The binder covers a patch of an iron-sulfur cluster assembly accessory protein from Thermodesulfobacteriota where a helix lies against a set of strands. Hydrophobic side chains fill the middle of this surface, with arginines on one flank and acidic loops on the other.

Target sequence: MLEITVSAEVVKKFKSILSEENNEDAVFRIRETKVGGGCKSHMELRVGIDEREDPDEEQEIKVDGLPFVVSNEVIDSYGEKFSVAADENGMPAVKTPGRMPDCTRPSCSLGSA

Starting nanobody (VHH): EVQLVESGGGLVQPGGSLTLSCAASGFTISDNGIAWYRQAPGKKRELVAVITRRGIEFYMDSVKGRFTISRDNAKNSVYLQMNSLRAEDTAVYYCAKLSWVDLGPGDYDVDYWGQGTLVTVSS

Backbone model:
């Protein structure tokens, strides 16, 4: 079952975003995004503002009244548990126990690393 | 071909107002998220304001209440009304077409950038 934990700081920010002009179809989406470049690039889960798409292809949950959606593909890849909290700069960041976006993977120049 | 052309930048006194325009071609502005970013000298480019395809607006905290993003679908254009300008608003302002509206750090959601328009706030 989809489970998303959102810190109080992020809940406050996201409610402020939606309060200015709400569209019934507006949601917060967690999705996979490529970050970085070249051999240092990796996939990262990000949260953004989007709209409901095909209900057969995504799952929706409300967290403190905020609508969140995650595609079935992302759930299949990362599991059903996600957390959203502010990073050191106050920006929302997504984490999951099923994936570790770190430097342990080899770079493009393996062998002599 | 997708193009975004900014205009309306210039020199303005603190407390003044300025309206930036972003004329889009090669795509329909109302089918996309559009953002204004800015880059001050020696700083990273940062998000200023967004309007989603459904018209949801959001703003960075430092510009809330002073800046307003809007669009005119008939002219396929997006605007940034900047009021109560401060010296720290001095930057090159870029219009950006978004693949989606990413709330995290960076600009990984940008498909296309405009060339930028310079806003200088100085007495």
């Amino acid at each position: 079952m989809l489970e998303i934990t959102v810190s109080a700081e992020v809940v406050k920010k996201f409610k402020s975003i939606l309060s200015e002009e709400n569209n019934e179809d507006a949601v917060f989406r967690i999705r996979e995004t490529k970050v970085g470049g070249g051999c240092k690039s990796h996939m990262e889960l990000r949260v953004g503002i989007d709209e409901r798409e095909d209900p057969d292809e995504e799952q929706e949950i409300k967290v403190d009244g905020l609508p969140f959606v995650v595609s079935n593909e992302v759930i299949d890849s990362y599991g059903e548990k996600f957390s959203v909290a502010a990073d050191e700069n106050g920006m929302p960041a997504v984490k999951t126990p099923g994936r570790m976006p770190d430097c342990t993977r080899p770079s493009c120049s393996l062998g002599s690393a | 071909e997708v193009q975004l052309v900014e205009s309306g930048g210039g020199l303005v006194q603190p407390g003044g107002s300025l309206t930036l325009s972003c004329a889009a071609s090669g795509f329909t502005i109302s089918d996309n998220g559009i953002a204004w970013y800015r880059q001050a000298p020696g700083k990273k480019r940062e998000l200023v304001a967004v309007i989603t395809r459904r018209g949801i607006e959001f703003y960075m905290d430092s510009v809330k209440g002073r800046f307003t993003i809007s669009r005119d679908n008939a002219k396929n254009s997006v605007y940034l009304q900047m009021n109560s300008l401060r010296a720290e608003d001095t930057a090159v302002y870029y219009c950006a077409k978004l693949s989606w509206v990413d709330l995290g750090p960076g600009d990984y959601d940008v498909d296309y950038w405009g060339q930028g328009t310079l806003v200088t706030v100085s007495s």

Numbering is sequential along each chain and follows no antibody scheme. At the start, the nanobody's CDR3 lay along the strands, while CDR2 reached the helix and acidic loops. All structures and outcomes here are computed predictions, with no experiment behind them.

## Design 1: position 54

The first design had lysine in place of Arg54, a CDR2 residue that formed salt bridges with target Asp25 and Glu51 and rested against the latter. Predicted binding was stronger, and the lysine was carried forward. It made the same contacts as arginine, so they do not explain the gain.

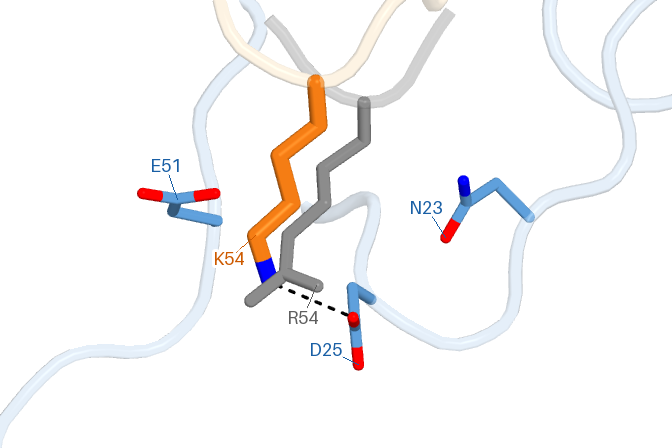
Lysine (orange) in place of binder Arg54 (gray), with target Asn23, Asp25 and Glu51 in blue. The close-ups each come from a single predicted structure, whose polar contacts are dashed; a bond that most other predictions lack is treated as absent in the text.

## Design 2: positions 57 and 58

Two substitutions came together: lysine in place of Glu57, which had no stable contact, and tyrosine in place of Phe58, which lay against target Ile17 and Ile49. The calculation favored the pair, and both were kept. Lys57 grazed target Glu20 and Glu21, Tyr58 retained Ile17, and binder Ile56 picked up Ile49. Reversing a negative charge near two glutamates plausibly helped, but the credit cannot be divided.

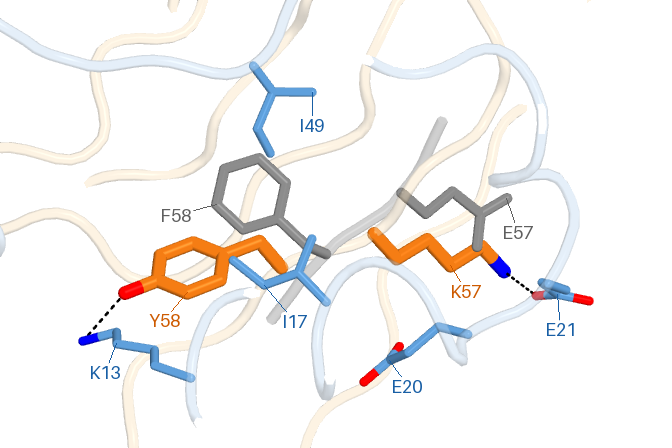
Lysine and tyrosine in place of binder Glu57 and Phe58, with target Lys13, Ile17, Glu20, Glu21 and Ile49.

## Design 3: position 53

Next came glycine in place of Arg53, which leaned on target Glu51 and formed a salt bridge with it. Predicted binding was weaker than for the best design so far, so arginine stayed. Glycine made no lasting contact, and the missing interaction with Glu51 is the likeliest cause, though binder Tyr108 also lost touch with target Val35.

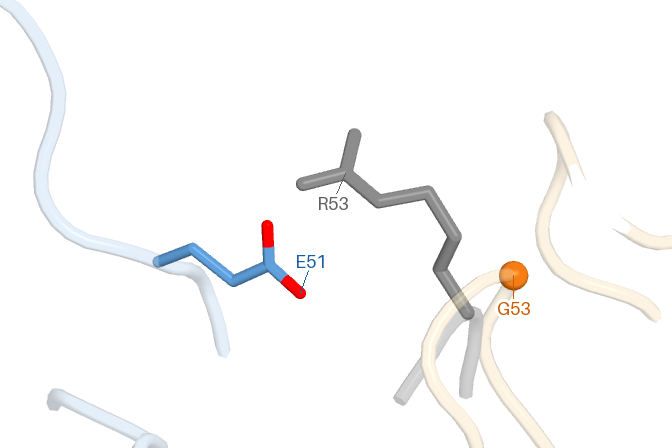
Glycine in place of binder Arg53, beside target Glu51.

## Design 4: position 108

In CDR3, lysine was tried in place of Tyr108, which lay against target Val35, Gly36 and Arg46. The calculation disfavored it, and it was dropped. That packing disappeared, and the lysine brought a positive charge close to Arg46, probably adding repulsion.

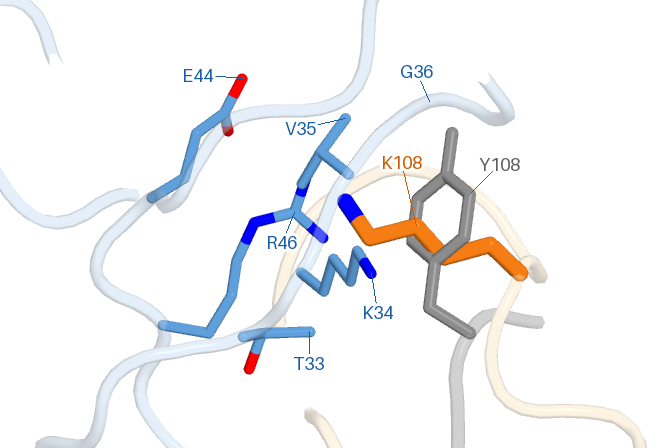
Lysine in place of binder Tyr108, with target Val35, Gly36, Arg46 and their neighbors.

## Design 5: position 103

This design had valine in place of Leu103. The leucine sat in a pocket formed by target Phe14, Ile17, Phe28, Gly48 and Ile49, with a main-chain hydrogen bond to Val47. Predicted binding weakened, and leucine was retained. Valine preserved the hydrogen bond but no longer reached Ile17 or Phe28, which suggests it was too short to fill the space.

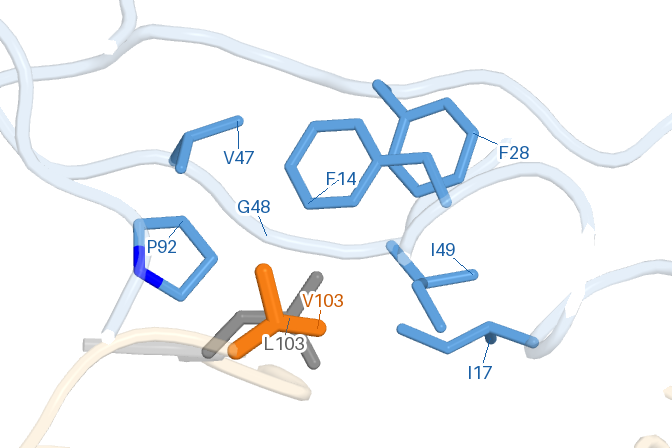
Valine in place of binder Leu103, among target Phe14, Ile17, Phe28, Val47 and Ile49.

## Design 6: position 103

Isoleucine in place of Leu103 offered the same pocket a side chain of equal volume. It was strongly disfavored by the calculation and set aside. It kept the bond to target Val47 and reached Pro92 but lost Ile17, and binder Ile56 came away from target Ile49. Branching next to the backbone may fit this pocket poorly, although the contacts, which included gains elsewhere, do not explain so large a penalty.

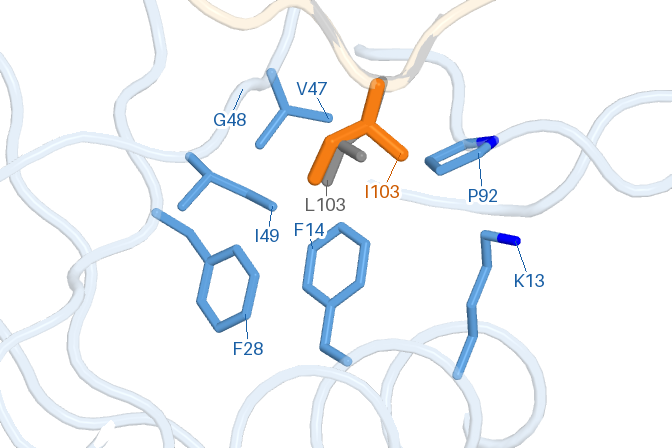
Isoleucine in place of binder Leu103, with target Phe14, Phe28, Val47, Ile49 and Pro92.

## Design 7: position 106

Here arginine stood in place of Gly106, which only brushed target Arg46. Predicted binding was much weaker, so glycine remained. The new side chain lay close to Arg46, and binder Pro105 lost its backbone hydrogen bond to that residue. Charge repulsion is a likely reason, and the loop may also depend on glycine's flexibility.

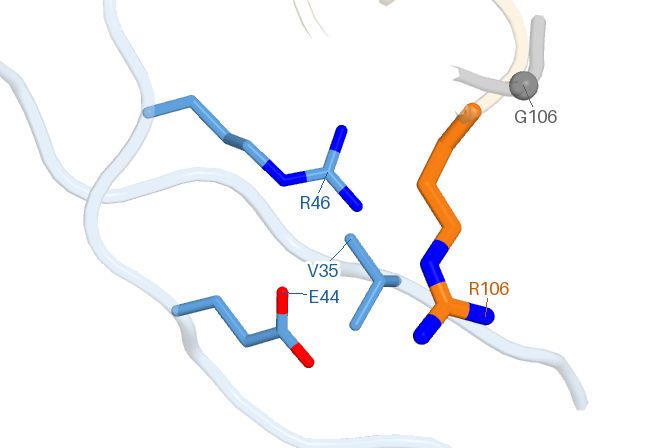
Arginine in place of binder Gly106, near target Val35, Glu44 and Arg46.

## Design 8: position 57

Glycine was put in place of Lys57, which lightly touched target Glu20 and Glu21. The substitution was disfavored by the calculation and was not kept. Glycine had no stable partner, and binder Ile56 lost target Ala26 and Ile49, though binder Tyr58 gained the latter. The lysine may contribute through longer-range attraction to the glutamates, or by holding CDR2 steadier than glycine can.

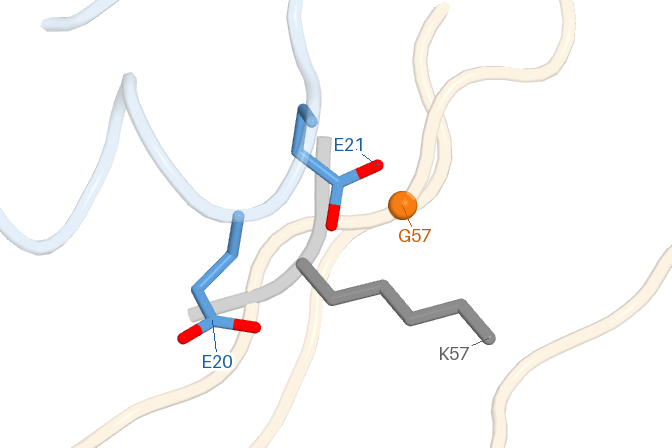
Glycine in place of binder Lys57, opposite target Glu20 and Glu21.

## Design 9: position 105

The next substitution was glycine in place of Pro105, which touched target Met91 and made a backbone hydrogen bond to Arg46. Predicted binding was stronger, making this the best design so far. Glycine only skimmed those two residues. Elsewhere, binder Trp100 gained target Arg29, and binder Lys54 and Ile56 reached target Asn22, while Ile56 left target Ala26 and binder Tyr108 left Arg46. A freer loop may have let the interface settle differently.

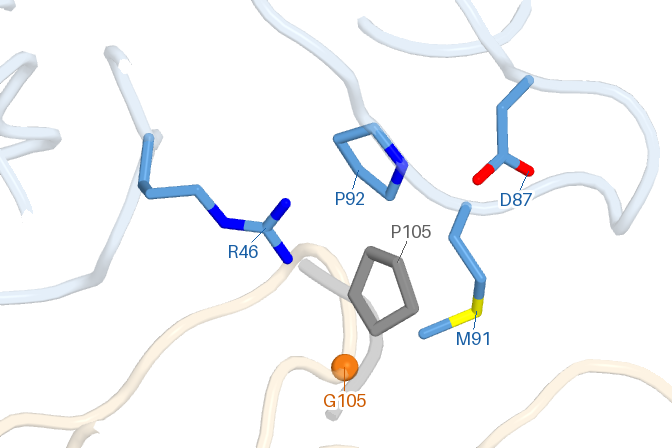
Glycine in place of binder Pro105, with target Arg46, Asp87, Met91 and Pro92.

## Design 10: position 100

Serine was tried in place of Trp100, which spread across target Arg29, Arg31, Arg46, Val47 and Gly48 and hydrogen-bonded to Asp50. The calculation strongly disfavored the change, and tryptophan stayed. Serine made only a hydrogen bond to Arg31, and binder Val101 lost its main-chain bond to target Ile49. The broad indole probably suits the flat faces of the arginines and braces the adjoining backbone.

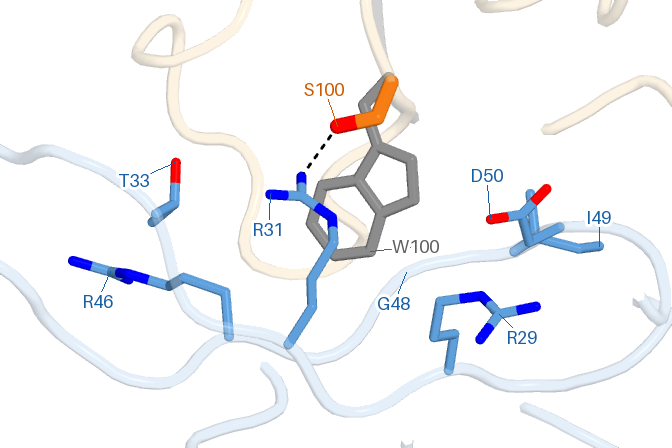
Serine in place of binder Trp100, with target Arg29, Arg31, Arg46, Gly48 and Asp50.

## Design 11: position 103

This design carried aspartate in place of Leu103, still seated among target Phe14, Ile17, Phe28, Gly48 and Ile49. Predicted binding was far weaker, and the substitution was discarded. The binder could not be placed reliably, so no new contacts can be described. Presumably, burying a carboxylate among nonpolar side chains costs too much in lost hydration.

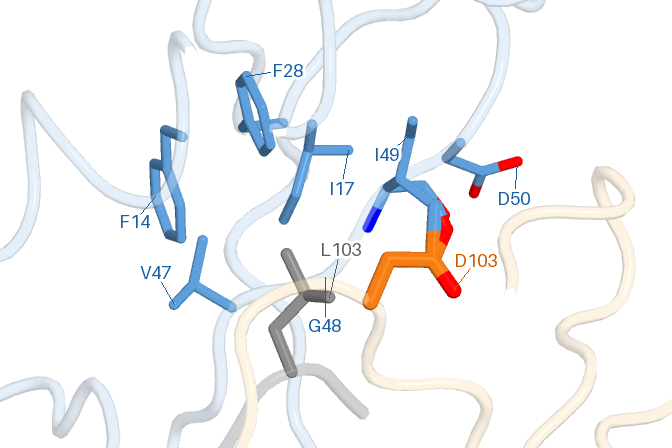
Aspartate in place of binder Leu103, with target Phe14, Ile17, Phe28 and Ile49.

## Design 12: position 108

Aspartate went in place of Tyr108, which by now rested on target Thr33 and Val35. This was favored by the calculation and carried forward. Asp108 kept both contacts and added a salt bridge to target Arg46, while binder Asp109 gained a hydrogen bond to Thr33. Together with the lysine result, this suggests that the position rewards a charge complementary to Arg46 and needs no aromatic ring.

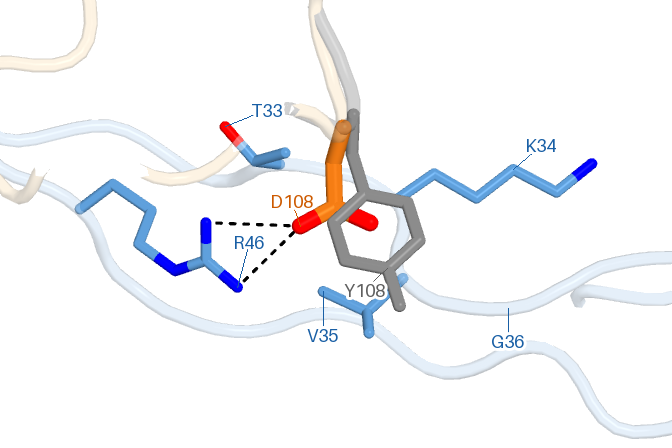
Aspartate in place of binder Tyr108, with target Thr33, Val35 and Arg46.

## Design 13: position 101

Leucine was tried in place of Val101, which packed against target Ile49 and paired with its backbone. Predicted binding was much weaker, so valine was retained. Leucine kept both interactions, and the only loss was the packing of binder Lys54 against target Glu51. The contacts leave the size of this effect unexplained, though valine's preference for an extended backbone could matter.

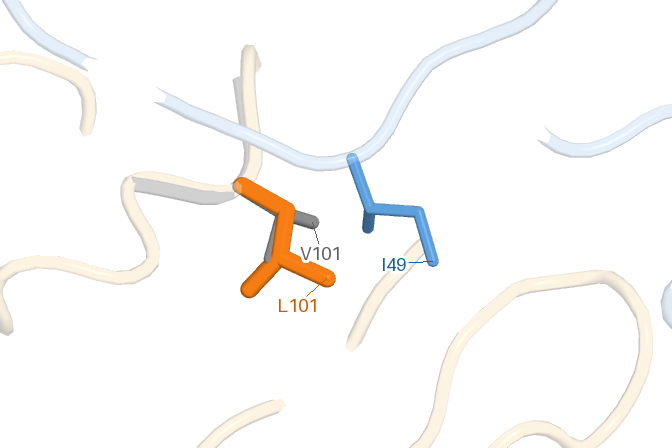
Leucine in place of binder Val101, beside target Ile49.

## Design 14: position 58

Back in CDR2, leucine stood in place of Tyr58, which now spanned target Lys13, Ile17 and Met91. The design was heavily disfavored by the calculation, and tyrosine stayed. Leucine touched only Ile17, so the ring's longer reach appears useful for bridging the helix and Met91.

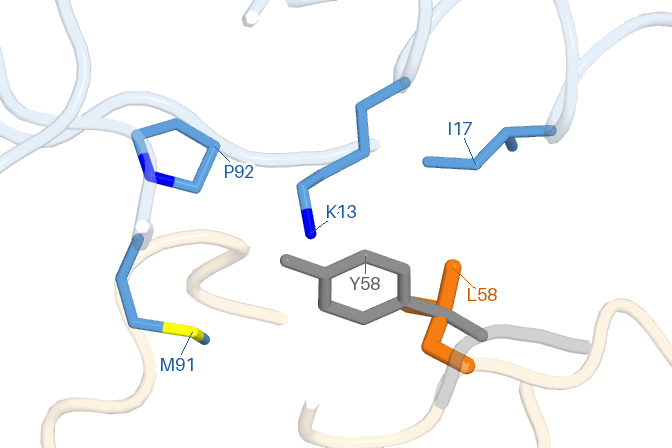
Leucine in place of binder Tyr58, with target Lys13, Ile17, Met91 and Pro92.

## Design 15: position 103

Isoleucine in place of Leu103 came up again, now in a loop carrying Gly105 and Asp108, where leucine held the same pocket contacts as before. Predicted binding was weaker, by a smaller margin this time, and leucine remained. Isoleucine again missed target Ile17, while target Ile49 traded packing with binder Val101 for binder Thr52. Valine at 103 had also missed Ile17, suggesting that this contact is part of leucine's advantage.

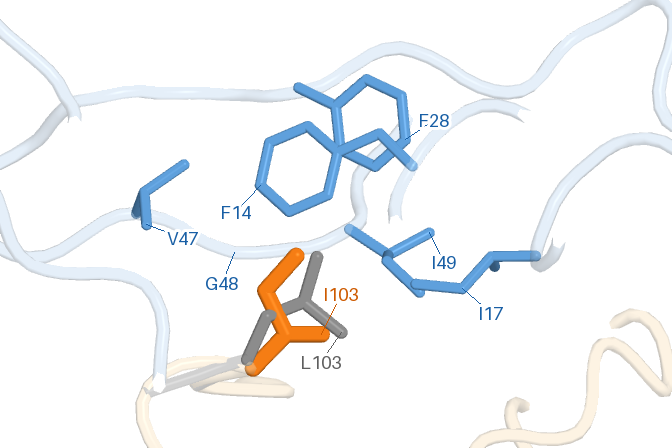
Isoleucine in place of binder Leu103, among target Phe14, Ile17, Phe28 and Ile49.

## Design 16: positions 57 and 103

This design combined phenylalanine in place of Lys57, which by then had a backbone hydrogen bond with target Glu20, and isoleucine in place of Leu103 in the hydrophobic pocket. The calculation disfavored the combination, and neither was kept. Phe57 lost the bond and merely grazed target Ile17, Ile103 again failed to reach Ile17, and binder Tyr58 lost target Lys13. Since isoleucine alone was already disfavored, phenylalanine's own effect is unclear.

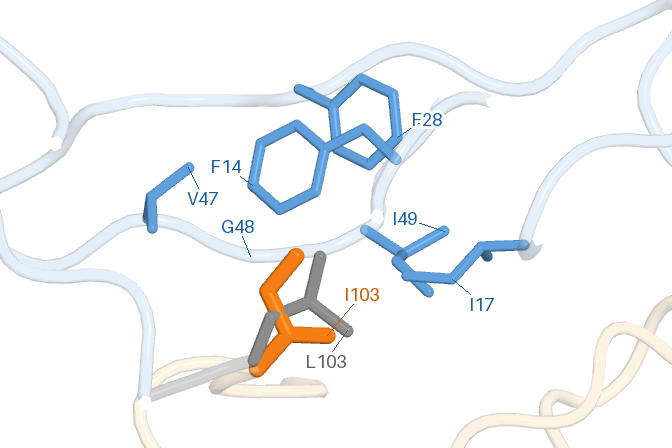
Isoleucine in place of binder Leu103, with target Phe14, Ile17, Phe28, Val47, Gly48 and Ile49.

## Design 17: position 53

Histidine was put in place of Arg53, the salt-bridge partner of target Glu51. Predicted binding was essentially unchanged, and arginine was left in. Histidine lay against Glu51 and hydrogen-bonded to it. Given the earlier result with glycine, engaging Glu51 seems to matter more than doing so through a salt bridge.

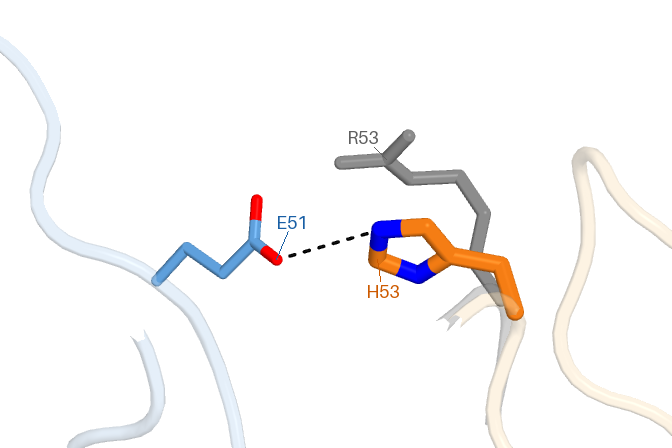
Histidine in place of binder Arg53, beside target Glu51.

## The overall best design

Design 12 was the best overall, with predicted binding much stronger than at the start and a confidently modelled interface. It differed from the starting nanobody by Lys54, Lys57, Tyr58, Gly105 and Asp108.

Final sequence: EVQLVESGGGLVQPGGSLTLSCAASGFTISDNGIAWYRQAPGKKRELVAVITRKGIKYYMDSVKGRFTISRDNAKNSVYLQMNSLRAEDTAVYYCAKLSWVDLGGGDDDVDYWGQGTLVTVSS

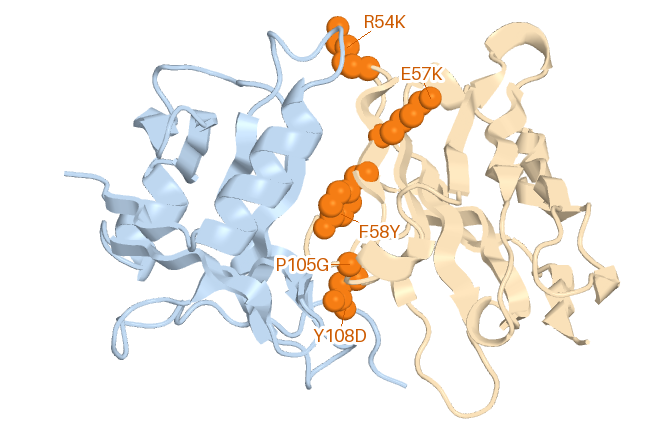
The whole final complex, with the target in pale blue, the binder in pale orange and the side chains that differ from the start as orange spheres.

## What this target wants from a binder

The predictions favor a closely fitted CDR3 core: tryptophan at 100 across the target's arginines, valine at 101 against target Ile49, and leucine at 103 reaching target Phe14, Ile17 and Phe28. The last two positions also pair with the backbone of the target strand. Around this core they favor glycines at 105 and 106 and an acidic side chain at 108. In the final model, binder Asp102 and Asp108 both paired with target Arg46, and binder Asp109 with target Arg31, although 102 and 109 were never varied.

CDR2 faces acidic loops, and there the predictions favor lysines at 54 and 57, arginine or histidine at 53 to engage target Glu51, and an aromatic ring at 58 against the helix.

They argue against positive charge near target Arg46, against a charged or beta-branched residue at 103, and against leucine at 101. Trimming the rings at 58 and 100, or removing the side chains at 53 and 57, is also predicted to weaken binding.